# Reading the interface of a minibinder against a bacterial oxidase family protein

We begin with an 80-residue minibinder that lays two helices against its target, a bacterial protein of the pyridoxamine 5'-phosphate oxidase family.

Here is the target: MSDDRQQVLKNIAGLFESQNLAVLSTQKDNQPYSNLVAFASSSDLKYFYFLTPNTTRKYEHLTANPKVSILVHDSQNKADDFYNAVSVTGTGVSEEIDKSMAQKALDLYLKKHPDLKDFSRAPTTAFIRISIKRYFMVNRFQNVVDVKP

And here is the starting design: SKENERRIREIELLLESALEEIFQGMEEAEQLLEELKKSGDGGEKEKILEKIKDVAFSLAGNFEMYKSLKEALEKRRAQN

Here is the predicted structure of the unmutated complex.
């Protein structure tokens, strides 16, 4: 277990602390879909959380196939970003978790996203946890690293 | 403040994403309506009507998300 792995995880944690939005990729019938979600991660980087109404396309996809990916980046769409930006892809398995049984995770999420407090309380709002299997980080020109959390 | 303006921009991005899902749902419904008009009787029509129902549920969810985000945005803008 090298110092390189711990440094990569530290860089991933720093990115996740600085960014609030992720691209979520789901699929149904071999057709991928991507959409934007407000996310939070556990401190050990093993879990990724977001909220969705339980009638959305993303929710339907998750019940049909729980394998998902997420993408987080710090690009500002500037020329320098192509050379300095960091992006992280995480792959894993999603599940809906019971908000009443996962109060610590929900508190973590709402600390990061206080604007979503009322939304989180609606009975039709699902709380989704992704158990991350692997991260792939790309930083500065072509440096691709993968790691298990 | 800078943090408040950042949060506003993030909510605006989420609103735009919800709107894109709504527009895609509306386009799907238009196509399904055309298929319904051309369909024969019986089972074909029933399958198309089920798809229309699924689109309606998805639209309702995306409108709920949009409304929540719009309310959050208005609260943030009122804080200045």
């Amino acid at each position: 277990m090298s110092d390189d792995r711990q440094q990569v995880l530290k860089n991933i944690a720093g990115l996740f602390e600085s960014q609030n939005l992720a691209v979520l990729s789901t699929q149904k019938d071999n057709q991928p879909y991507s959409n934007l979600v407000a996310f939070a991660s556990s401190s050990d980087l093993k879990y990724f959380y977001f909220l969705t109404p339980n009638t959305t396309r993303k929710y339907e996809h998750l019940t049909a196939n729980p394998k998902v990916s997420i993408l987080v980046h710090d690009s500002q769409n500037k020329a320098d970003d192509f050379y300095n930006a960091v992006s992280v892809t995480g792959t894993g398995v999603s599940e809906e978790i019971d908000k009443s049984m996962a109060q610590k995770a929900l508190d973590l999420y709402l600390k990061k996203h206080p604007d979503l407090k009322d939304f989180s309380r609606a009975p039709t709002t699902a709380f989704i946890r992704i158990s991350i299997k692997r991260y792939f980080m790309v930083n500065r020109f072509q440096n691709v690293v993968d790691v298990k959390p | 403040s800078k943090e408040n303006e950042r949060r506003i921009r993030e909510i605006e991005l989420l609103l735009e994403s919800a709107l894109e899902e709504i527009f895609q749902g509306m386009e799907e419904a238009e196509q399904l309506l055309e298929e319904l008009k051309k369909s024969g009787d019986g089972g074909e029509k029933e399958k198309i009507l089920e798809k229309i129902k699924d689109v309606a549920f998805s639209l309702a969810g995306n409108f709920e998300m949009y409304k929540s985000l719009k309310e959050a945005l208005e609260k943030r803008r009122a804080q200045n």

Every structure and every verdict on binding here comes from a prediction, with nothing measured.

On the binder's first helix, L13 and L14 rest against the target's L21, and L14 also reaches L36 and V37. Around them, binder R6 and R7 hydrogen-bond to the backbone of target S18 and K112, while binder E10 bonds to target N20. Farther along, binder Q24 and E28 engage the target's R57.

The second helix brings the backbone of F57 and G61 up to the target's T55. Binder M65 and S68 lie against target F119, and binder K75 and R76 form salt bridges with target D118 and D115.

We compare each mutant with the template, meaning the best design so far. Swaps always refer to binder residues.

## R7E, Q24K and E28T

This mutant scores far below the template. The model cannot place it reliably, so we have only the old contacts to reason from. R7 loses the group that bonded to the backbone of target K112, E28 loses the charge that paired with target R57, and Q24 becomes a lysine that may repel that same arginine. Any of these could hurt, and we cannot divide the blame.

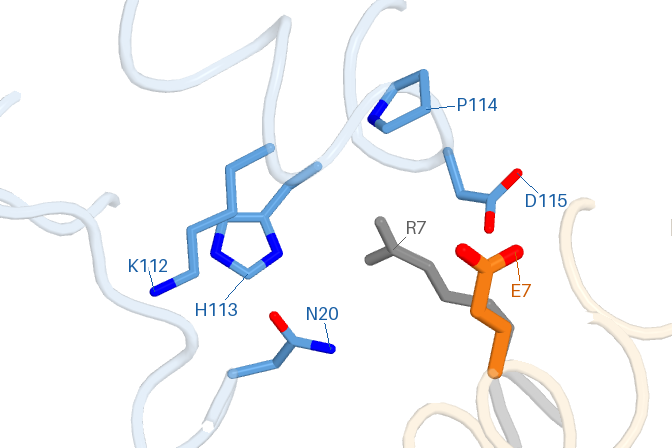
The R7E swap near target N20 and K112 through D115, with the old side chain in gray, the new one in orange and target residues in blue. Throughout, dashed lines are the polar contacts of just the one model drawn; the text counts only contacts that most of the models share.

## Q24Y

With Q24Y alone, the predicted effect is negative. The glutamine hydrogen-bonded to the target's R57, whereas the tyrosine simply leans against it. On the other helix, the hydrogen bonding to target T55 shifts, with binder G61 letting go and binder S58 taking hold. A ring seems a poor substitute for the polar contact.

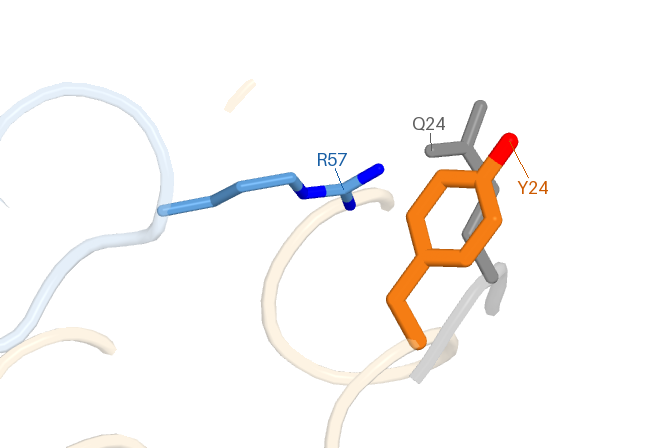
The Q24Y swap beside the target's R57.

## L13F

Now we try L13F, and it scores below the template. Leucine and phenylalanine both touch the target's L21, so the contacts offer no explanation. Perhaps the flat, rigid ring fits this surface less well than a branched chain.

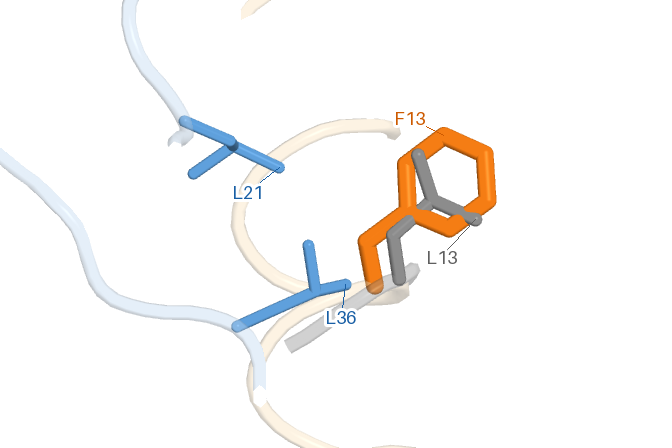
The L13F swap with target L21 and L36.

## R6K, R7Q and S68T

These swaps together have a negative predicted effect. K6 keeps the bond to the backbone of target S18, and T68 still meets target F119. Q7, however, gives up the bond to target K112 and only grazes N20 and D115. That D115 also loses binder I11 while gaining binder A72. Position 7 is a natural suspect, although this mutant does not isolate it.

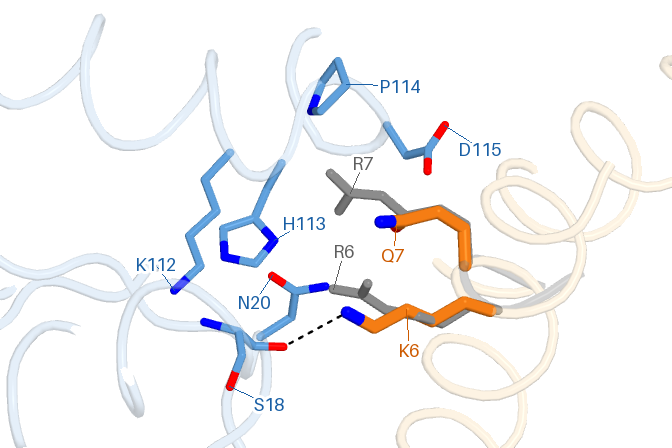
The R7Q and R6K swaps near target S18, N20, K112 and D115.

## R7L

Here R7L comes by itself, and the mutant scores below the template. Leucine has no side-chain donor for the backbone of target K112 and merely brushes N20. Binder A72 settles against target D115, but binder R6 loses its bond to target S18. I read this as a site that needs arginine's long reach and polar tip.

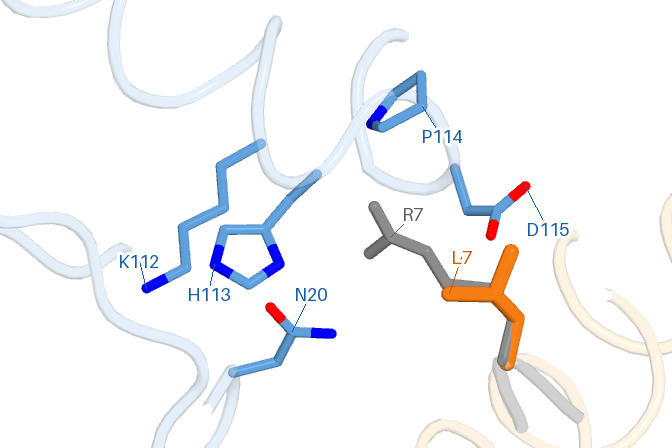
The R7L swap near target N20 and K112 through D115.

## R6Q

Move one residue back, to R6Q, and the score is essentially unchanged. The bond to the backbone of target S18 disappears, leaving the glutamine in faint contact with S18 and N20. So neighboring arginines can make the same kind of bond and matter quite differently. The template keeps R6.

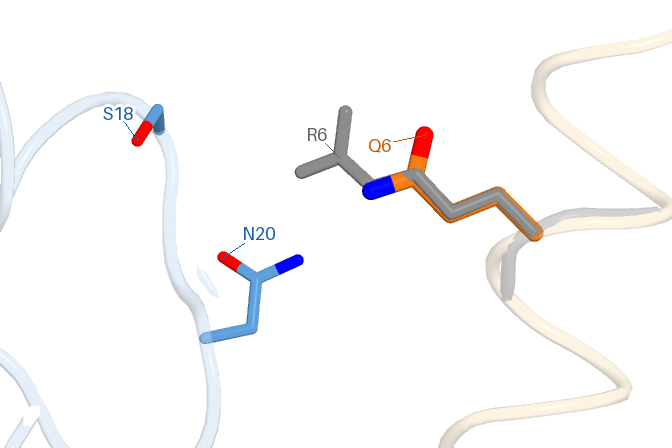
The R6Q swap with target S18 and N20.

## R7Y

For R7Y, the predicted effect is strongly negative. The tyrosine lies against target N20, and the bond to target K112 is gone. Elsewhere, binder L14 gains target A38, and A72 replaces I11 as a binder contact for target D115. Every replacement of R7 we have seen scores lower, alone or in company, which suggests that neither bulk nor polarity by itself can stand in for arginine.

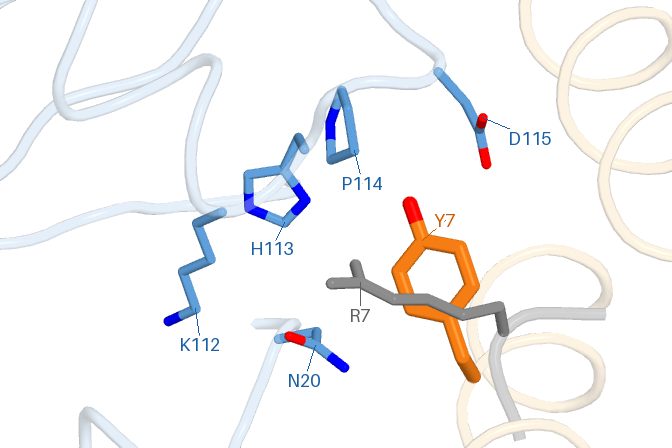
The R7Y swap near target N20 and K112 through D115.

## E10K, L14W and A72I

This combination scores far below the template, and no trustworthy bound arrangement emerges. E10K reverses the charge of the residue that bonded to target N20. L14W puts a large ring where leucine fitted among target L21, L36 and V37, and A72I adds bulk beside target D115. Crowding and a lost hydrogen bond are both plausible, but we cannot separate the causes.

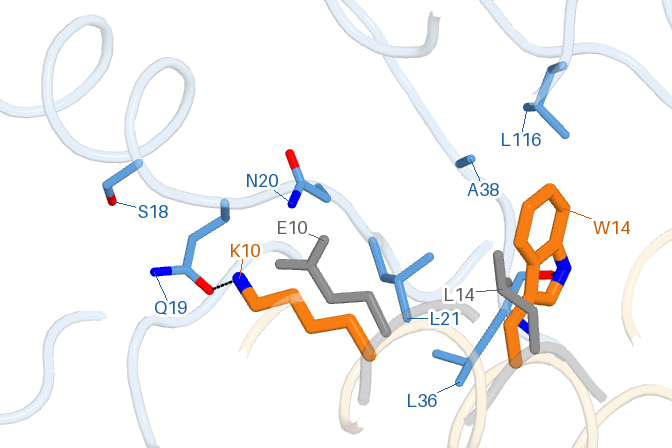
The L14W and E10K swaps near target N20, L21, L36 and A38.

## A72K

The single swap A72K has a large negative predicted effect. Alanine hardly reached the target's D115, while lysine presses against it and forms a salt bridge with D118. That sounds attractive, and binder S58 even gains a bond to the backbone of target T55. But binder R6, I11 and S68 lose their contacts with target S18, D115 and F119, respectively. The longer side chain probably disturbs how both helices sit, at a cost the salt bridge cannot repay.

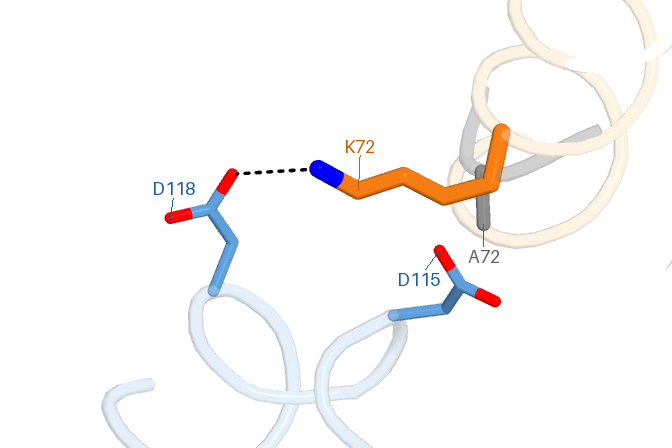
The A72K swap with target D115 and D118.

## L14S

Shrink L14 to serine, and the mutant scores far below the template, with its position on the target left uncertain. Leucine covered the hydrophobic patch formed by target L21, L36 and V37. Serine is too small and polar to do the same. Since nothing else is swapped, we have good reason to infer that L14 is an anchor.

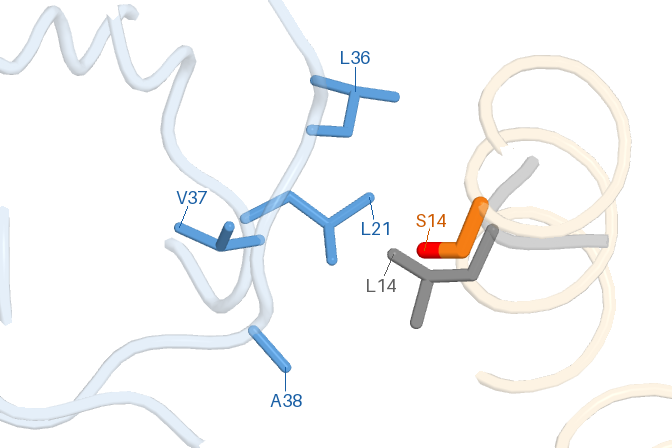
The L14S swap with target L21, L36, V37 and A38.

## S17L

The predicted effect of S17L is negative. Serine only skimmed the target's N35 and L36, and leucine makes a fuller contact with L36. Meanwhile, binder L13 comes off target L21, and binder L14 comes off target V37. The added bulk appears to prop the helix away from the patch it already uses.

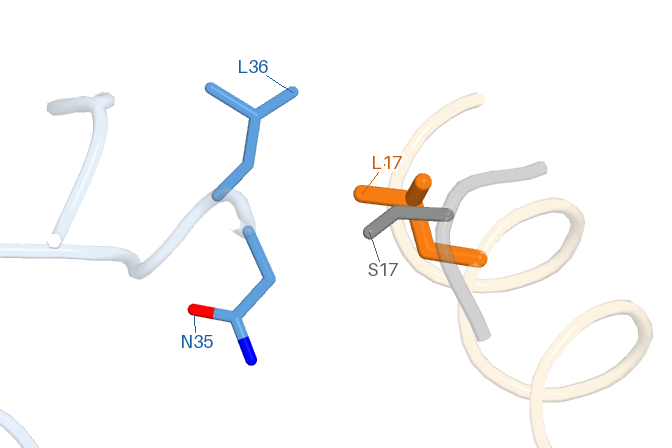
The S17L swap with target N35 and L36.

## E21I

E21I scores about level with the template. The binder's glutamate had only glancing contact with target S34, N35 and R57, and the isoleucine sits against N35. Adding a hydrophobic contact on this polar surface brings no evident gain, so E21 stays.

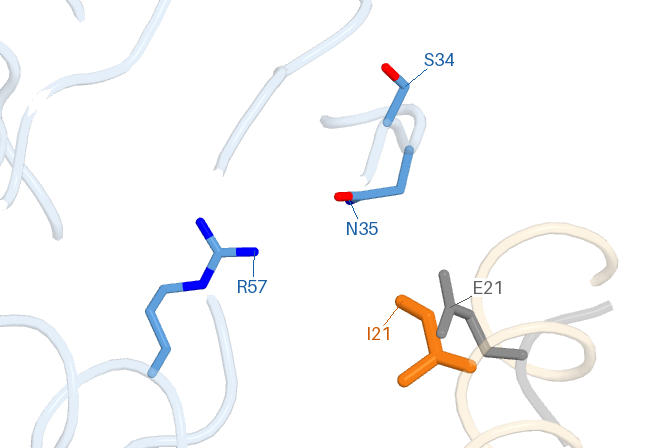
The E21I swap with target S34, N35 and R57.

## F57K

On the second helix, F57K scores above the template. The binder's backbone hydrogen bond to target T55 survives, and the lysine adds contact with that threonine which the phenylalanine lacked. A flexible chain may lie along this loop more easily than a ring, while keeping its charged end in water. This mutant becomes our template.

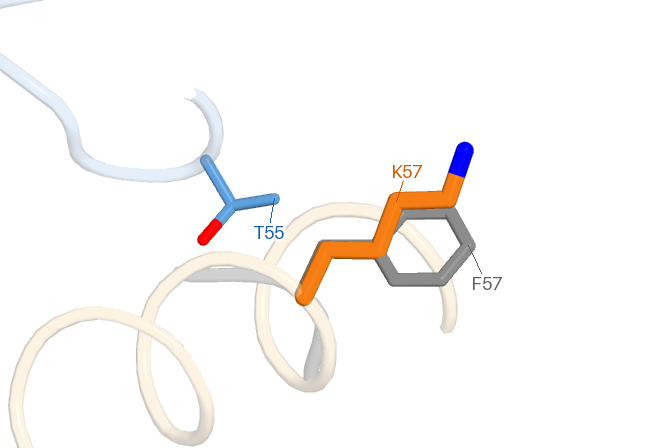
The F57K swap beside the target's T55.

## G61Y

One helical turn along, G61Y has a strongly negative predicted effect. The model no longer finds a dependable way to seat the binder. Glycine brought the binder's backbone close enough to bond with target T55, and a tyrosine probably has no room at such a close approach. We keep G61.

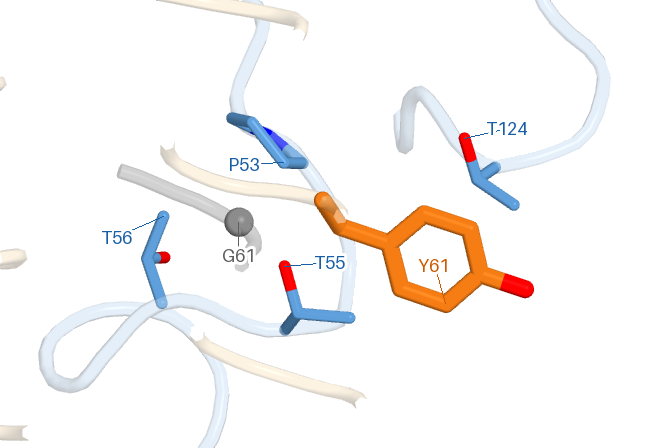
The G61Y swap with target P53, T55, T56 and T124.

## S68F

With S68F, the predicted effect is positive. Serine touched only the target's F119, whereas phenylalanine spreads across D118, F119 and A122. Here there seems to be room for a ring, with an aromatic neighbor to receive it. Binder S58 also gains a backbone-to-backbone bond with target T55.

The mutant comes out ahead even though it brings like charges together: binder D54 near target E60, and binder E71 near target D118. We carry F68 forward along with K57.

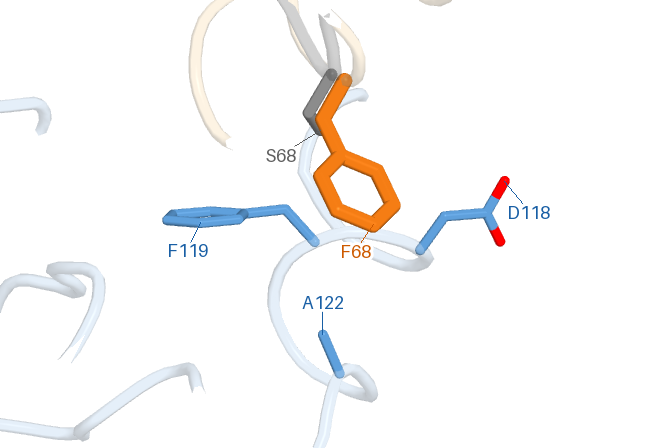
The S68F swap with target D118, F119 and A122.

## E10D, L33K and M65E

This mutant scores above the template. D10 keeps the bond to target N20 and the contact with target L21, though it lies less closely against N20. Position 33 has no consistent target contact before or after. E65 preserves methionine's contacts with target P53 and F119 and adds a salt bridge to the target's K58.

Elsewhere, binder E21 also pairs with that lysine, binder R7 meets target P114, and binder S58 bonds to the backbone of target R57. Binder E71 no longer sits close to target D118, and binder R76 loses its close packing with target D115. Better charge matching around target K58 is an appealing explanation, but no swap is tested alone. All three enter the template.

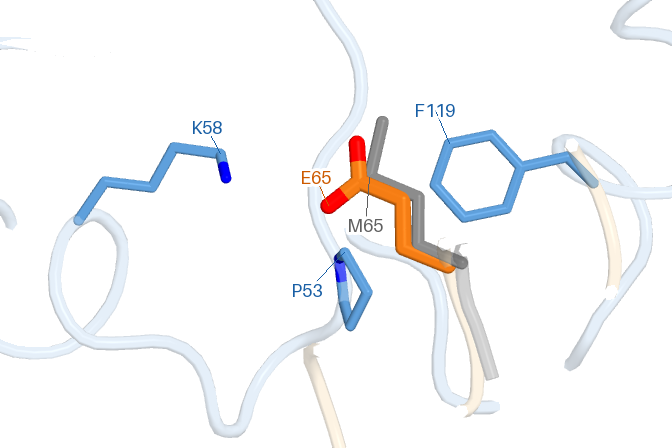
The M65E swap with target P53, K58 and F119.

## I11L

I11L leaves the score about where it was. Isoleucine and leucine both rest against the target's D115, so the position of the branch seems to matter little. The template retains I11.

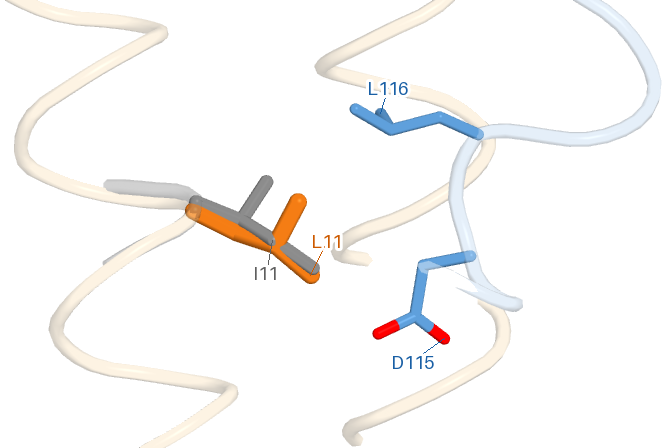
The I11L swap with target D115 and L116.

## The design with E10D, L33K, F57K, M65E and S68F

The best design overall carries these five swaps. It scores far above the starting design, and its interface is predicted with confidence.

Here is its sequence: SKENERRIRDIELLLESALEEIFQGMEEAEQLKEELKKSGDGGEKEKILEKIKDVAKSLAGNFEEYKFLKEALEKRRAQN

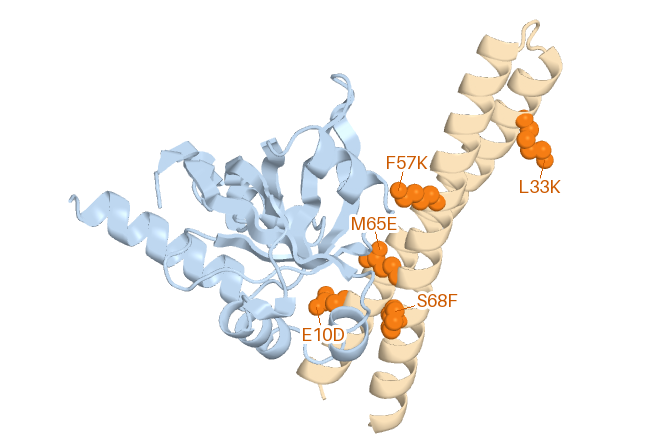
The final complex, with the target in pale blue, the binder in pale orange and the side chains that differ from the start as orange spheres.

## What this target wants from a binder

On the first helix, the predictions favor leucine at binder positions 13 and 14, over the target's L21, L36 and V37 patch, with a small residue at 17. They favor arginine at 7, which in the final model bonds to the backbone of target K112, touches P114 and pairs with D115. An acidic residue at 10 keeps the bond to target N20, and glutamine is preferred to tyrosine at 24. Positions 6, 11 and 21 each tolerate the single swap tried there.

On the second helix, they favor lysine at 57 and glycine at 61 along the target's T55, phenylalanine at 68 against target F119 and A122, and alanine at 72. The best design also matches charges, with binder E21 and E65 at target K58, binder E28 at target R57, and binder K75 and R76 at target D118 and D115. The individual worth of those salt bridges remains unsettled.

The predictions argue against replacing the binder's R7, making position 14 small and polar, or adding bulk at 13, 17, 61 or 72. When a swap offers you a new contact, check what the rest of the interface gives up for it.